# Shaping a Binder for a DUF4440 Domain: A Worked Series of Swaps

The target is a DUF4440 domain-containing protein from Bacteria, and the binder is an 80-residue minibinder. Every structure and outcome here is computed; nothing was measured in the laboratory, so whether any of these designs really binds is unknown.

Target sequence: MSVVEAGDREAVVRAERALAEAHLSLALGVIDDLLHPDYVIVQPGGSVEAKAEVLASYRTGTRRWDKAGVDQLDVRLYDGTVVVIGRWQASGQNGAEHFDYQARFLSVWVKQNGRWQNVAYQSTEISGD

Starting binder sequence: SEEQMAQIEEVLEALEEQLGVTEEQAYVALERYENGMLLPDVVEQFIEDNGYSEDDYDDLETLFALLFVVARGNKNPFYN

Structure prediction before any mutation:
């Protein structure tokens, strides 16, 4: 049983939504602020990418989002650490290739200097078949 | 591809101009990355091996991240 402050759930929900929304405008400064320095993402296929790789891929790549959002957020608080299980929805273009998918994600947030930062992320695609 | 090679060359030039990193040094780092070492560990090993300081960490990390992302070509599928 964790001790939580009033408003921590709301703060993490806002952070999740802000992170997703930042993809629409590719607001790298916002993304940089919301990702913990030790952030990792576990990609499909098992590769692990650090924060600098994610930012570099956004900076140099051709991926553009028309839709990027989260919902169905289940927020679980553990003494300055939060686990979120939710749904990611995204569509857009990656070069000439169109993407449109949903995924069930698990993310971990930690509180640093009064701010929640995403420290770990992994997702599993929700089949549209 | 020709586009990928041009992008790699551009990043290698930046590494040399901004940080004095030679192409030989950069390809050693790339090989470690391709063999599965995570980027932060590649940068720390590079600093130790080549006489850089921790003050160089952020600049090295930024340019090596760029090099490695470009070097892998079209990105593997990922869900961001």
């Amino acid at each position: 049983m964790s001790v939580v402050e009033a408003g921590d759930r709301e703060a993490v929900v806002r952070a999740e939504r802000a992170l997703a929304e930042a993809h629409l405008s590719l607001a790298l400064g916002v993304i940089d602020d919301l990702l913990h320095p030790d952030y990792v993402i576990v990609q499909p296929g098992g590769s692990v990418e650090a924060k600098a790789e994610v930012l570099a891929s956004y900076r140099t790549g051709t991926r553009r989002w028309d839709k990027a959002g989260v919902d169905q957020l289940d927020v679980r608080l553990y003494d300055g650490t939060v686990v979120v299980i939710g749904r990611w929805q995204a569509s857009g273009q990656n070069g000439a290739e169109h993407f449109d998918y949903q995924a069930r994600f698990l993310s971990v947030w930690v509180k640093q200097n009064g701010r929640w930062q995403n420290v770990a992320y992994q997702s599993t695609e929700i089949s549209g078949d | 591809s020709e586009e990928q090679m041009a992008q790699i060359e551009e990043v290698l030039e930046a590494l040399e101009e901004q940080l004095g990193v030679t192409e030989e040094q950069a390809y050693v780092a790339l090989e470690r990355y391709e063999n599965g070492m995570l980027l932060p560990d590649v940068v720390e090993q590079f600093i130790e091996d080549n006489g850089y300081s921790e003050d160089d960490y952020d600049d090295l990390e930024t340019l090596f991240a760029l090099l490695f992302v470009v070097a892998r070509g079209n990105k593997n599928p990922f869900y961001n």

The site on the target combines a helical stretch, Ala52 to Thr60, with neighbouring strands and loops. It offers small residues (Ala50, Ala52, Ala56, Ser57), acids (Glu49, Glu53, Glu125), bases (Arg59, Arg63) and aromatic rings (Trp65, Tyr101, Tyr121). In the starting model, the binder meets the helical stretch mainly with its helix 4, helped by Tyr33 and Leu39, while its C-terminal tail lies along the strands.

The starting design is the first reference. Each trial changes the current reference, and its swaps are carried forward only if it becomes the new one.

## Trial 1: L66Q

Problem: Does L66Q weaken or strengthen binding to the target?

Solution: Neither; predicted binding is steady, and the reference stays. Leu66, on binder helix 4, packs against target Thr60. Gln66 makes only light contact with Ala56, Arg59 and Thr60, while the binder's Val69 loses its contact with Ala56 and its Arg72 packs on Glu49. Perhaps the polar side chain gives up greasy packing for a looser but broader contact.

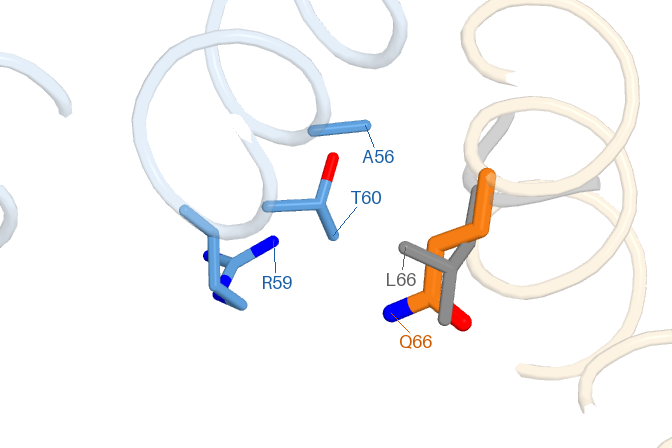
L66Q, with the old side chain in gray, the new one in orange and target residues Ala56, Arg59 and Thr60 in blue. These views use one predicted model apiece and draw its polar contacts as dashes; only those that persist from model to model count as bonds in the text.

## Trial 2: Y33H/A65Q/Y79F/N80Q

Problem: Does the Y33H/A65Q/Y79F/N80Q variant show enhanced affinity over the reference?

Solution: No, it is predicted to be greatly diminished, and the reference stays. Tyr33 hydrogen-bonds to target Glu53, Ala65 packs on Ala52 and Glu53, Tyr79 reaches Gln43, Pro44 and Glu125, and the backbone of Asn80 bonds to Arg63, Trp65 and Tyr101. The variant's model is too uncertain to show what replaces these contacts. Larger Gln65 may crowd the small Ala52, but four swaps came together and none can be blamed alone.

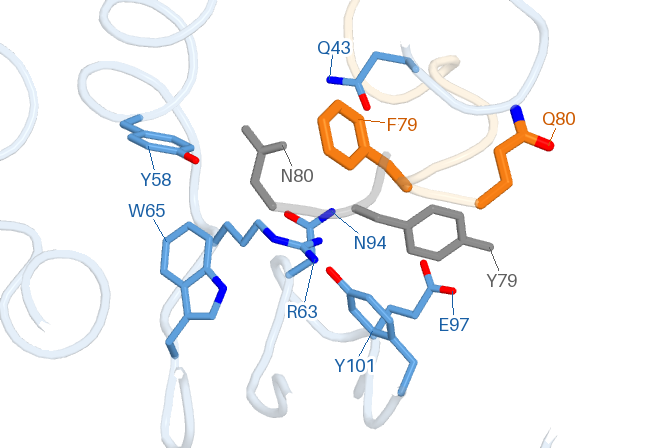
N80Q and Y79F laid onto the earlier design's pose, with target residues Gln43, Tyr58, Arg63, Trp65, Asn94, Glu97 and Tyr101.

## Trial 3: L39I

Problem: Would L39I likely compromise the hold of the binder on the target?

Solution: Unlikely; the hold probably stays the same, and so does the reference. Leu39, on binder helix 3, packs against target Glu53, and Ile39 does too. The two side chains are equally greasy and similar in size, which plausibly explains the even result.

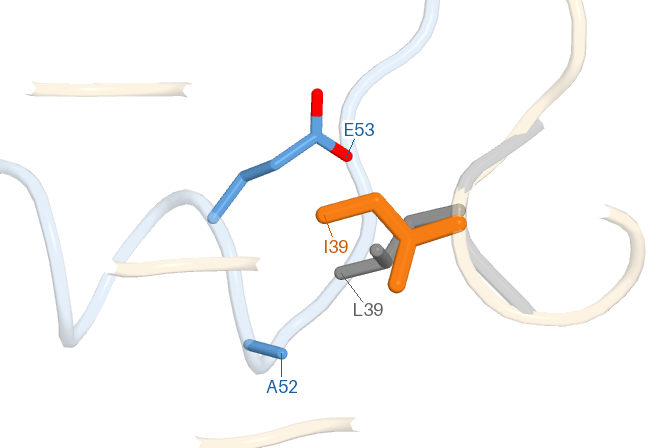
L39I, with target residues Ala52 and Glu53.

## Trial 4: L39Y/P77Y/F78Y/N80Q

Problem: Explain what L39Y/P77Y/F78Y/N80Q does to the binding of the binder.

Solution: It is predicted to impair binding, and the reference stays. Leu39 packs on target Glu53, and the backbone of Asn80 bonds to Arg63, Trp65 and Tyr101. In the tail, Phe78 makes slight contacts and Pro77 no lasting one. The new contacts cannot be read with confidence. Tyr39 is bulkier and more polar than Leu39 and may fit less well, though the group does not isolate it.

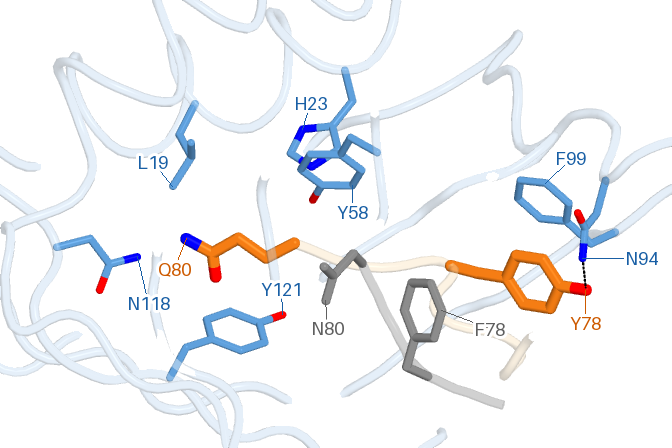
N80Q and F78Y, with target residues Leu19, His23, Tyr58, Asn94, Phe99, Asn118 and Tyr121.

## Trial 5: L66E/V69G/K75E/Y79K

Problem: Does L66E/V69G/K75E/Y79K weaken or strengthen binding to the target?

Solution: It weakens it, by a wide margin in the prediction, and the reference stays. Leu66 packs on target Thr60, Val69 on Glu53, Ala56 and Ser57, and Tyr79 on Pro44 and Glu125; Lys75 only grazes Ser57. The variant's pose is unreliable. Gly69 has no side chain with which to replace valine's packing, a likely cost, but the other three swaps may share it.

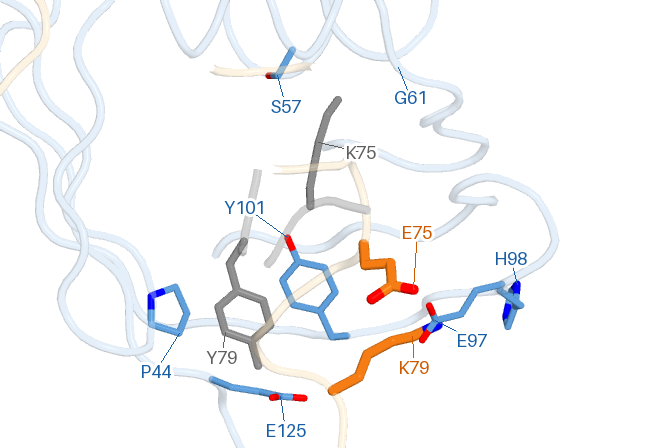
Y79K and K75E laid onto the earlier design's pose, with target residues Pro44, Ser57, Gly61, Glu97, His98, Tyr101 and Glu125.

## Trial 6: Y33F/L38G/A65R/Y79N

Problem: Does the Y33F/L38G/A65R/Y79N variant show enhanced affinity over the reference?

Solution: No, it is predicted to be far weaker, and the reference stays. Tyr33 bonds to target Glu53, Leu38 packs on Val48, Ala65 on Ala52 and Glu53, and Tyr79 on Pro44 and Glu125. No trustworthy contacts emerge for the replacements. Phe33 lacks the hydroxyl that tyrosine can offer Glu53, one possible loss among four.

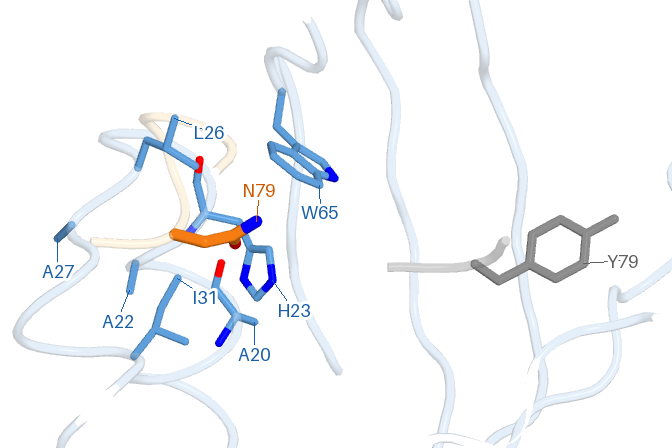
Y79N laid onto the earlier design's pose, with target residues Ala20, Ala22, His23, Leu26, Ala27, Ile31 and Trp65.

## Trial 7: Y33K/A65H/L66W/K75A

Problem: Would Y33K/A65H/L66W/K75A likely compromise the hold of the binder on the target?

Solution: Yes, likely compromising it, and the reference stays. Tyr33 and Ala65 both contact target Glu53, Ala65 also meets Ala52, Leu66 packs on Thr60, and Lys75 brushes Ser57. The modelled variant leaves the new contacts unclear. His65 and Trp66 both add bulk to helix 4, which may disturb its packing, but neither was tried alone.

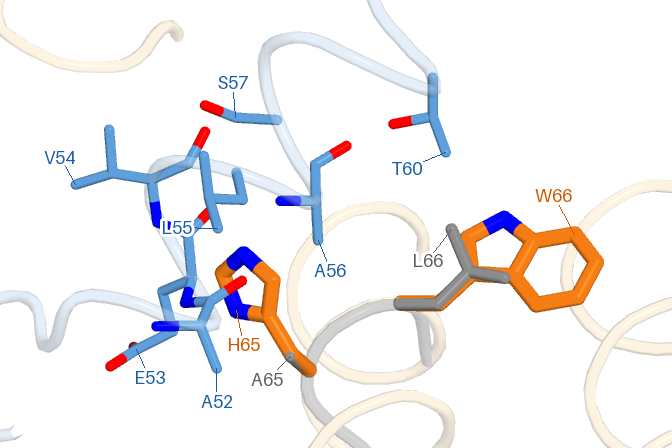
A65H and L66W laid onto the earlier design's pose, with target residues Ala52, Glu53, Val54, Leu55, Ala56, Ser57 and Thr60.

## Trial 8: P77Y

Problem: Explain what P77Y does to the binding of the binder.

Solution: It leaves predicted binding essentially unchanged, and the reference stays. Pro77, in the binder's tail, has no steady target contact. Tyr77 packs on target Gln43, and its backbone bonds to Arg63; nearby, Phe78 gains a backbone bond to Tyr101 and Tyr79 packs on Ala103. Why these additions bring no predicted gain is not evident from the contacts.

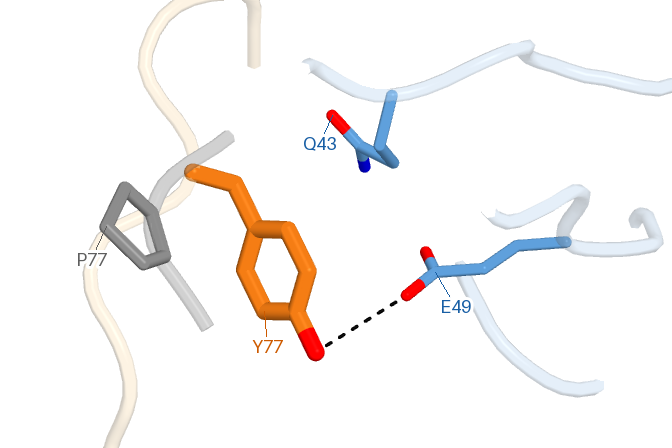
P77Y, with target residues Gln43 and Glu49.

## Trial 9: K75L/Y79I

Problem: Does K75L/Y79I weaken or strengthen binding to the target?

Solution: Neither; it is predicted to hold steady, and the reference stays. Lys75 grazes target Ser57, whereas Leu75 grazes Asn94. Tyr79 packs on Pro44 and Glu125 and bonds to Gln43 and Glu125, yet Ile79 keeps only faint contact with Gln43 and Arg63. The tyrosine's contacts therefore seem to contribute little, unless K75L offsets their loss.

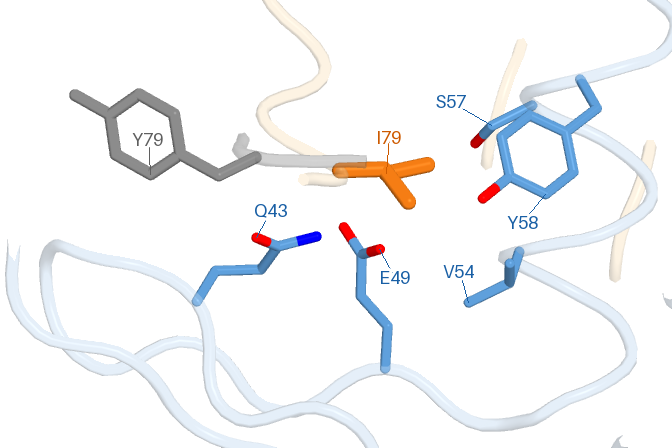
Y79I with the old binder laid onto the new pose, and target residues Gln43, Glu49, Val54, Ser57 and Tyr58.

## Trial 10: Y33L

Problem: Does the Y33L variant show enhanced affinity over the reference?

Solution: No, it is predicted to be diminished, and the reference stays. Tyr33, on binder helix 2, both packs on target Glu53 and hydrogen-bonds to it. The model does not settle where Leu33 goes, but leucine's side chain cannot hydrogen-bond, so losing that polar link probably matters. Here the swap stands alone, so the predicted loss belongs to it.

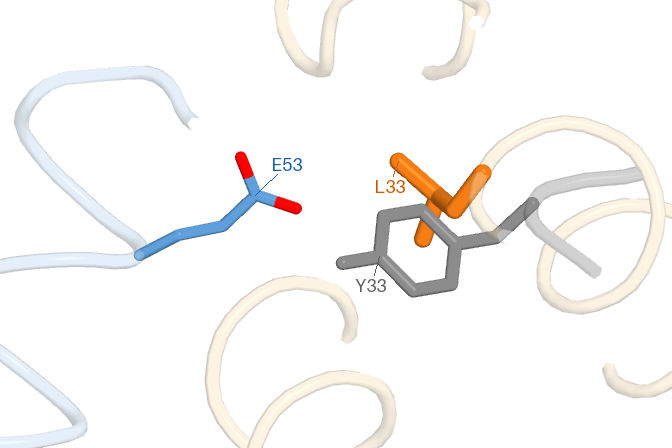
Y33L, with target residue Glu53.

## Trial 11: L66E

Problem: Would L66E likely compromise the hold of the binder on the target?

Solution: Unlikely; the hold would probably tighten, and L66E enters the new reference. Leu66 packs on target Thr60. Glu66 keeps that contact and adds a salt bridge with Arg59, while the binder's Gln7 bonds to the backbone of Thr60 and its Val70 packs there too. Opposite charges attract, which is the likely source of the gain.

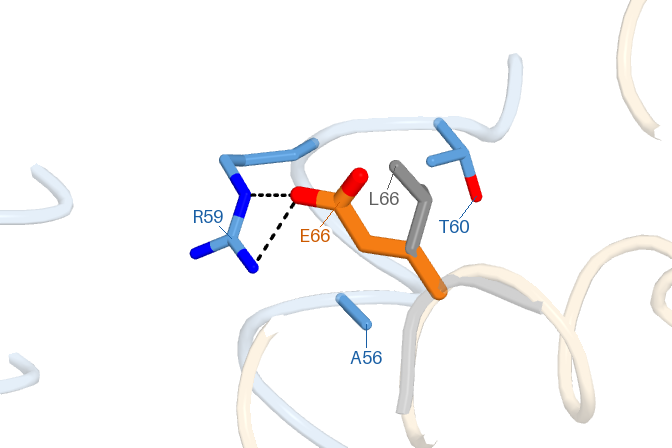
L66E, with target residues Ala56, Arg59 and Thr60.

## Trial 12: E61Y/E66S

Problem: Explain what E61Y/E66S does to the binding of the binder.

Solution: It is predicted to impair binding severely, and the reference stays. Glu61 packs on target Ala52, and Glu66 pairs with Arg59 while packing on Thr60. The variant's own contacts are uncertain. Ser66 is short and uncharged, so it cannot form the salt bridge, but the bulky Tyr61 may also do harm.

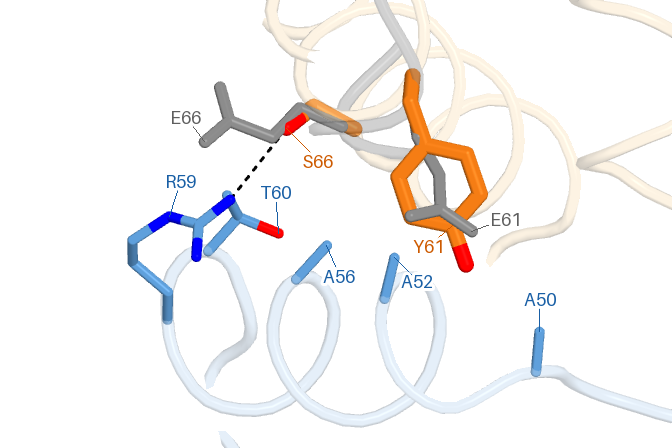
E66S and E61Y, with target residues Ala50, Ala52, Ala56, Arg59 and Thr60.

## Trial 13: P77I

Problem: Does P77I weaken or strengthen binding to the target?

Solution: Neither; predicted binding is steady, and the reference stays. Pro77 touches target Arg63 lightly. Ile77 does the same and adds a faint contact with Tyr101, while Tyr79 loses its backbone bond to Tyr101. Small changes in both directions may roughly cancel.

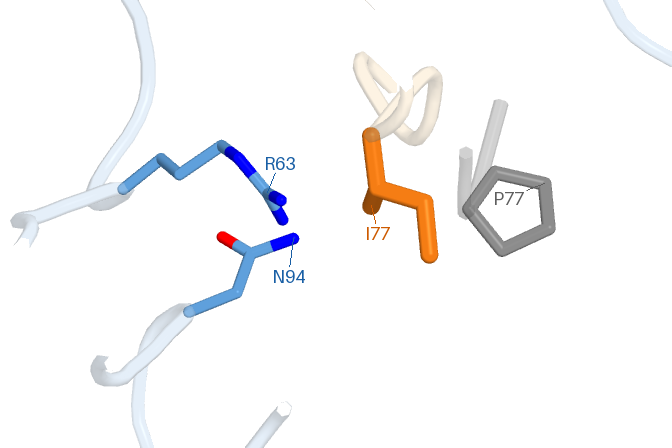
P77I with the old binder laid onto the new pose, and target residues Arg63 and Asn94.

## Trial 14: Q25L/L38S/P77I/N80Q

Problem: Does the Q25L/L38S/P77I/N80Q variant show enhanced affinity over the reference?

Solution: Yes, enhanced in the prediction, and all four swaps join the new reference. Position 25 has no steady target contact before or after, and Ser38 gives up leucine's packing on target Val48. Ile77 lightly touches Gln43, Pro44 and Arg63. Asn80 packs on His23, with backbone bonds to Arg63 and Trp65; Gln80 packs on Tyr121, with backbone bonds to His23 and Tyr58. Longer Gln80 may reach more of the site, but the gain belongs to the group.

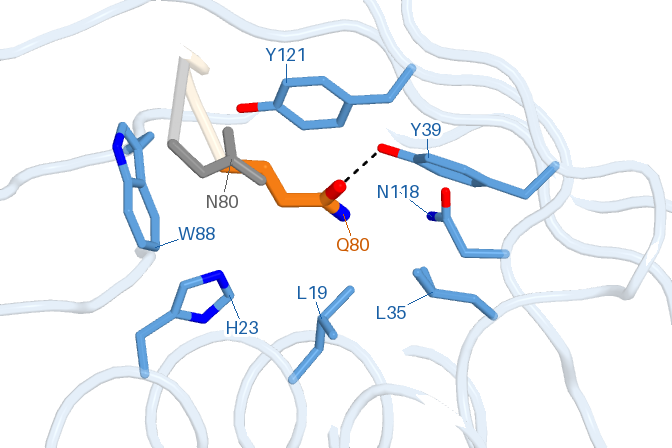
N80Q, with target residues Leu19, His23, Leu35, Tyr39, Trp88, Asn118 and Tyr121.

## Trial 15: V28A

Problem: Would V28A likely compromise the hold of the binder on the target?

Solution: Unlikely; the hold probably stays the same, and so does the reference. Val28, on binder helix 2, has no steady target contact, and neither does Ala28. With nothing at the interface altered directly, an even result is unsurprising.

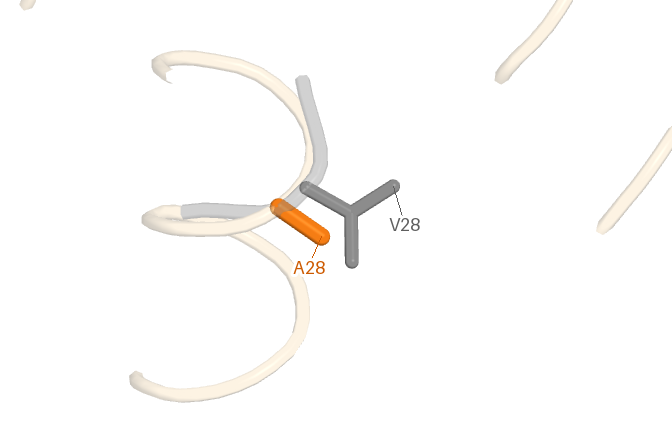
V28A, with no target residue close enough to be drawn.

## Trial 16: E61Q/E66L/V69F/N74H

Problem: Explain what E61Q/E66L/V69F/N74H does to the binding of the binder.

Solution: It is predicted to impair binding badly, and the reference stays. Gln61 still packs on target Ala52, and Leu66 on Thr60, but the salt bridge with Arg59 is gone. Val69 packs on Glu53, Ala56 and Ser57; Phe69 shifts to Ser57, Thr60 and Gly61. Position 74 makes only faint contacts either way, and Gln7 and Val70 lose Thr60. Uncharged Leu66 and bulky Phe69 are both plausible causes, not separated here.

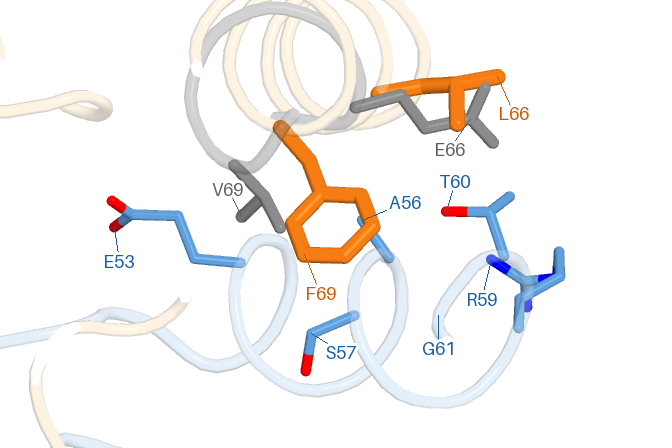
V69F and E66L, with target residues Glu53, Ala56, Ser57, Arg59, Thr60 and Gly61.

## Trial 17: V11I/D58S

Problem: Does V11I/D58S weaken or strengthen binding to the target?

Solution: It strengthens it, according to the prediction, and both swaps enter the reference. Position 11 on binder helix 1 and position 58 on helix 4 have no steady target contact before or after. The contacts therefore do not explain the gain, nor does the pair show which swap matters.

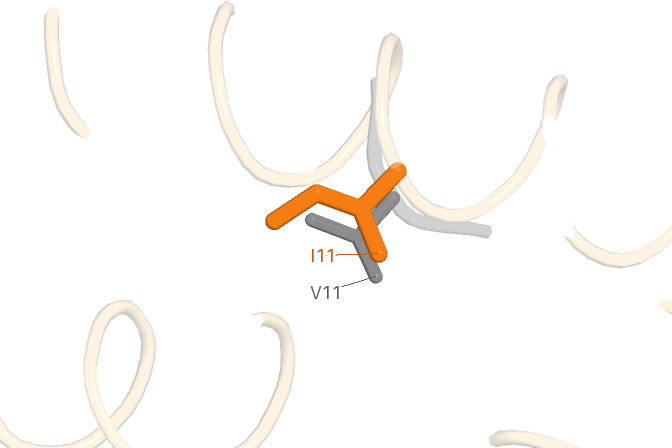
V11I, with no target residue close enough to be drawn.

## The Final Design

The last reference is the best design overall, predicted to be far better than the start. It carries V11I, Q25L, L38S, D58S, L66E, P77I and N80Q.

Final binder sequence: SEEQMAQIEEILEALEEQLGVTEELAYVALERYENGMSLPDVVEQFIEDNGYSEDDYSDLETLFAELFVVARGNKNIFYQ

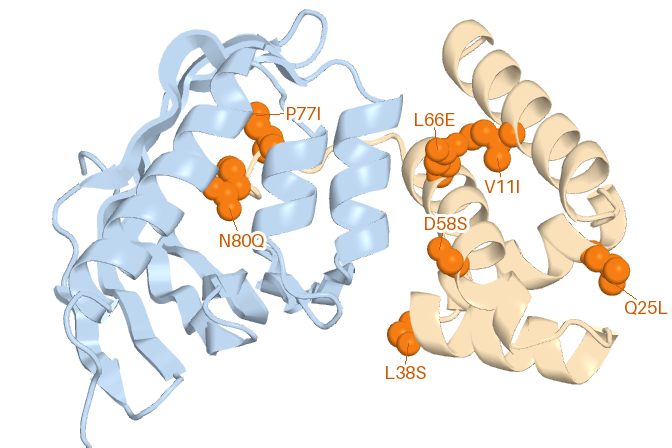
The whole final complex, target pale blue and binder pale orange, with side chains that differ from the start as orange spheres.

## What This Target Wants from a Binder

The predictions favor a binder whose helix 4 lies against the target's Ala52 to Thr60 stretch. Position 66 wants an acid: glutamate pairs with target Arg59 and, as a single swap, beats leucine, which glutamine only matches. Its failure in trial 5 came alongside three other swaps.

Position 33 favors tyrosine, which bonds to Glu53; leucine alone is worse, and His, Phe and Lys appear only in losing groups. Position 39 accepts either Leu or Ile. At 65, small alanine looks prudent beside Ala52, and at 69 valine does, since larger or smaller replacements occur only in groups that fail. Arg72, paired with target Glu49, was never varied and is reasonable to keep.

The tail is more forgiving. Position 77 tolerates Pro, Tyr or Ile, and Tyr79 can become Ile alongside K75L without predicted loss. Gln80 belongs to one winning group and two losing ones, so its own value remains open.

Avoid giving up the charge at 66 or the tyrosine at 33, and be wary of adding bulk at 61, 65 or 69. Finally, positions away from the interface can still matter, as V11I/D58S suggests, even when contacts cannot say why.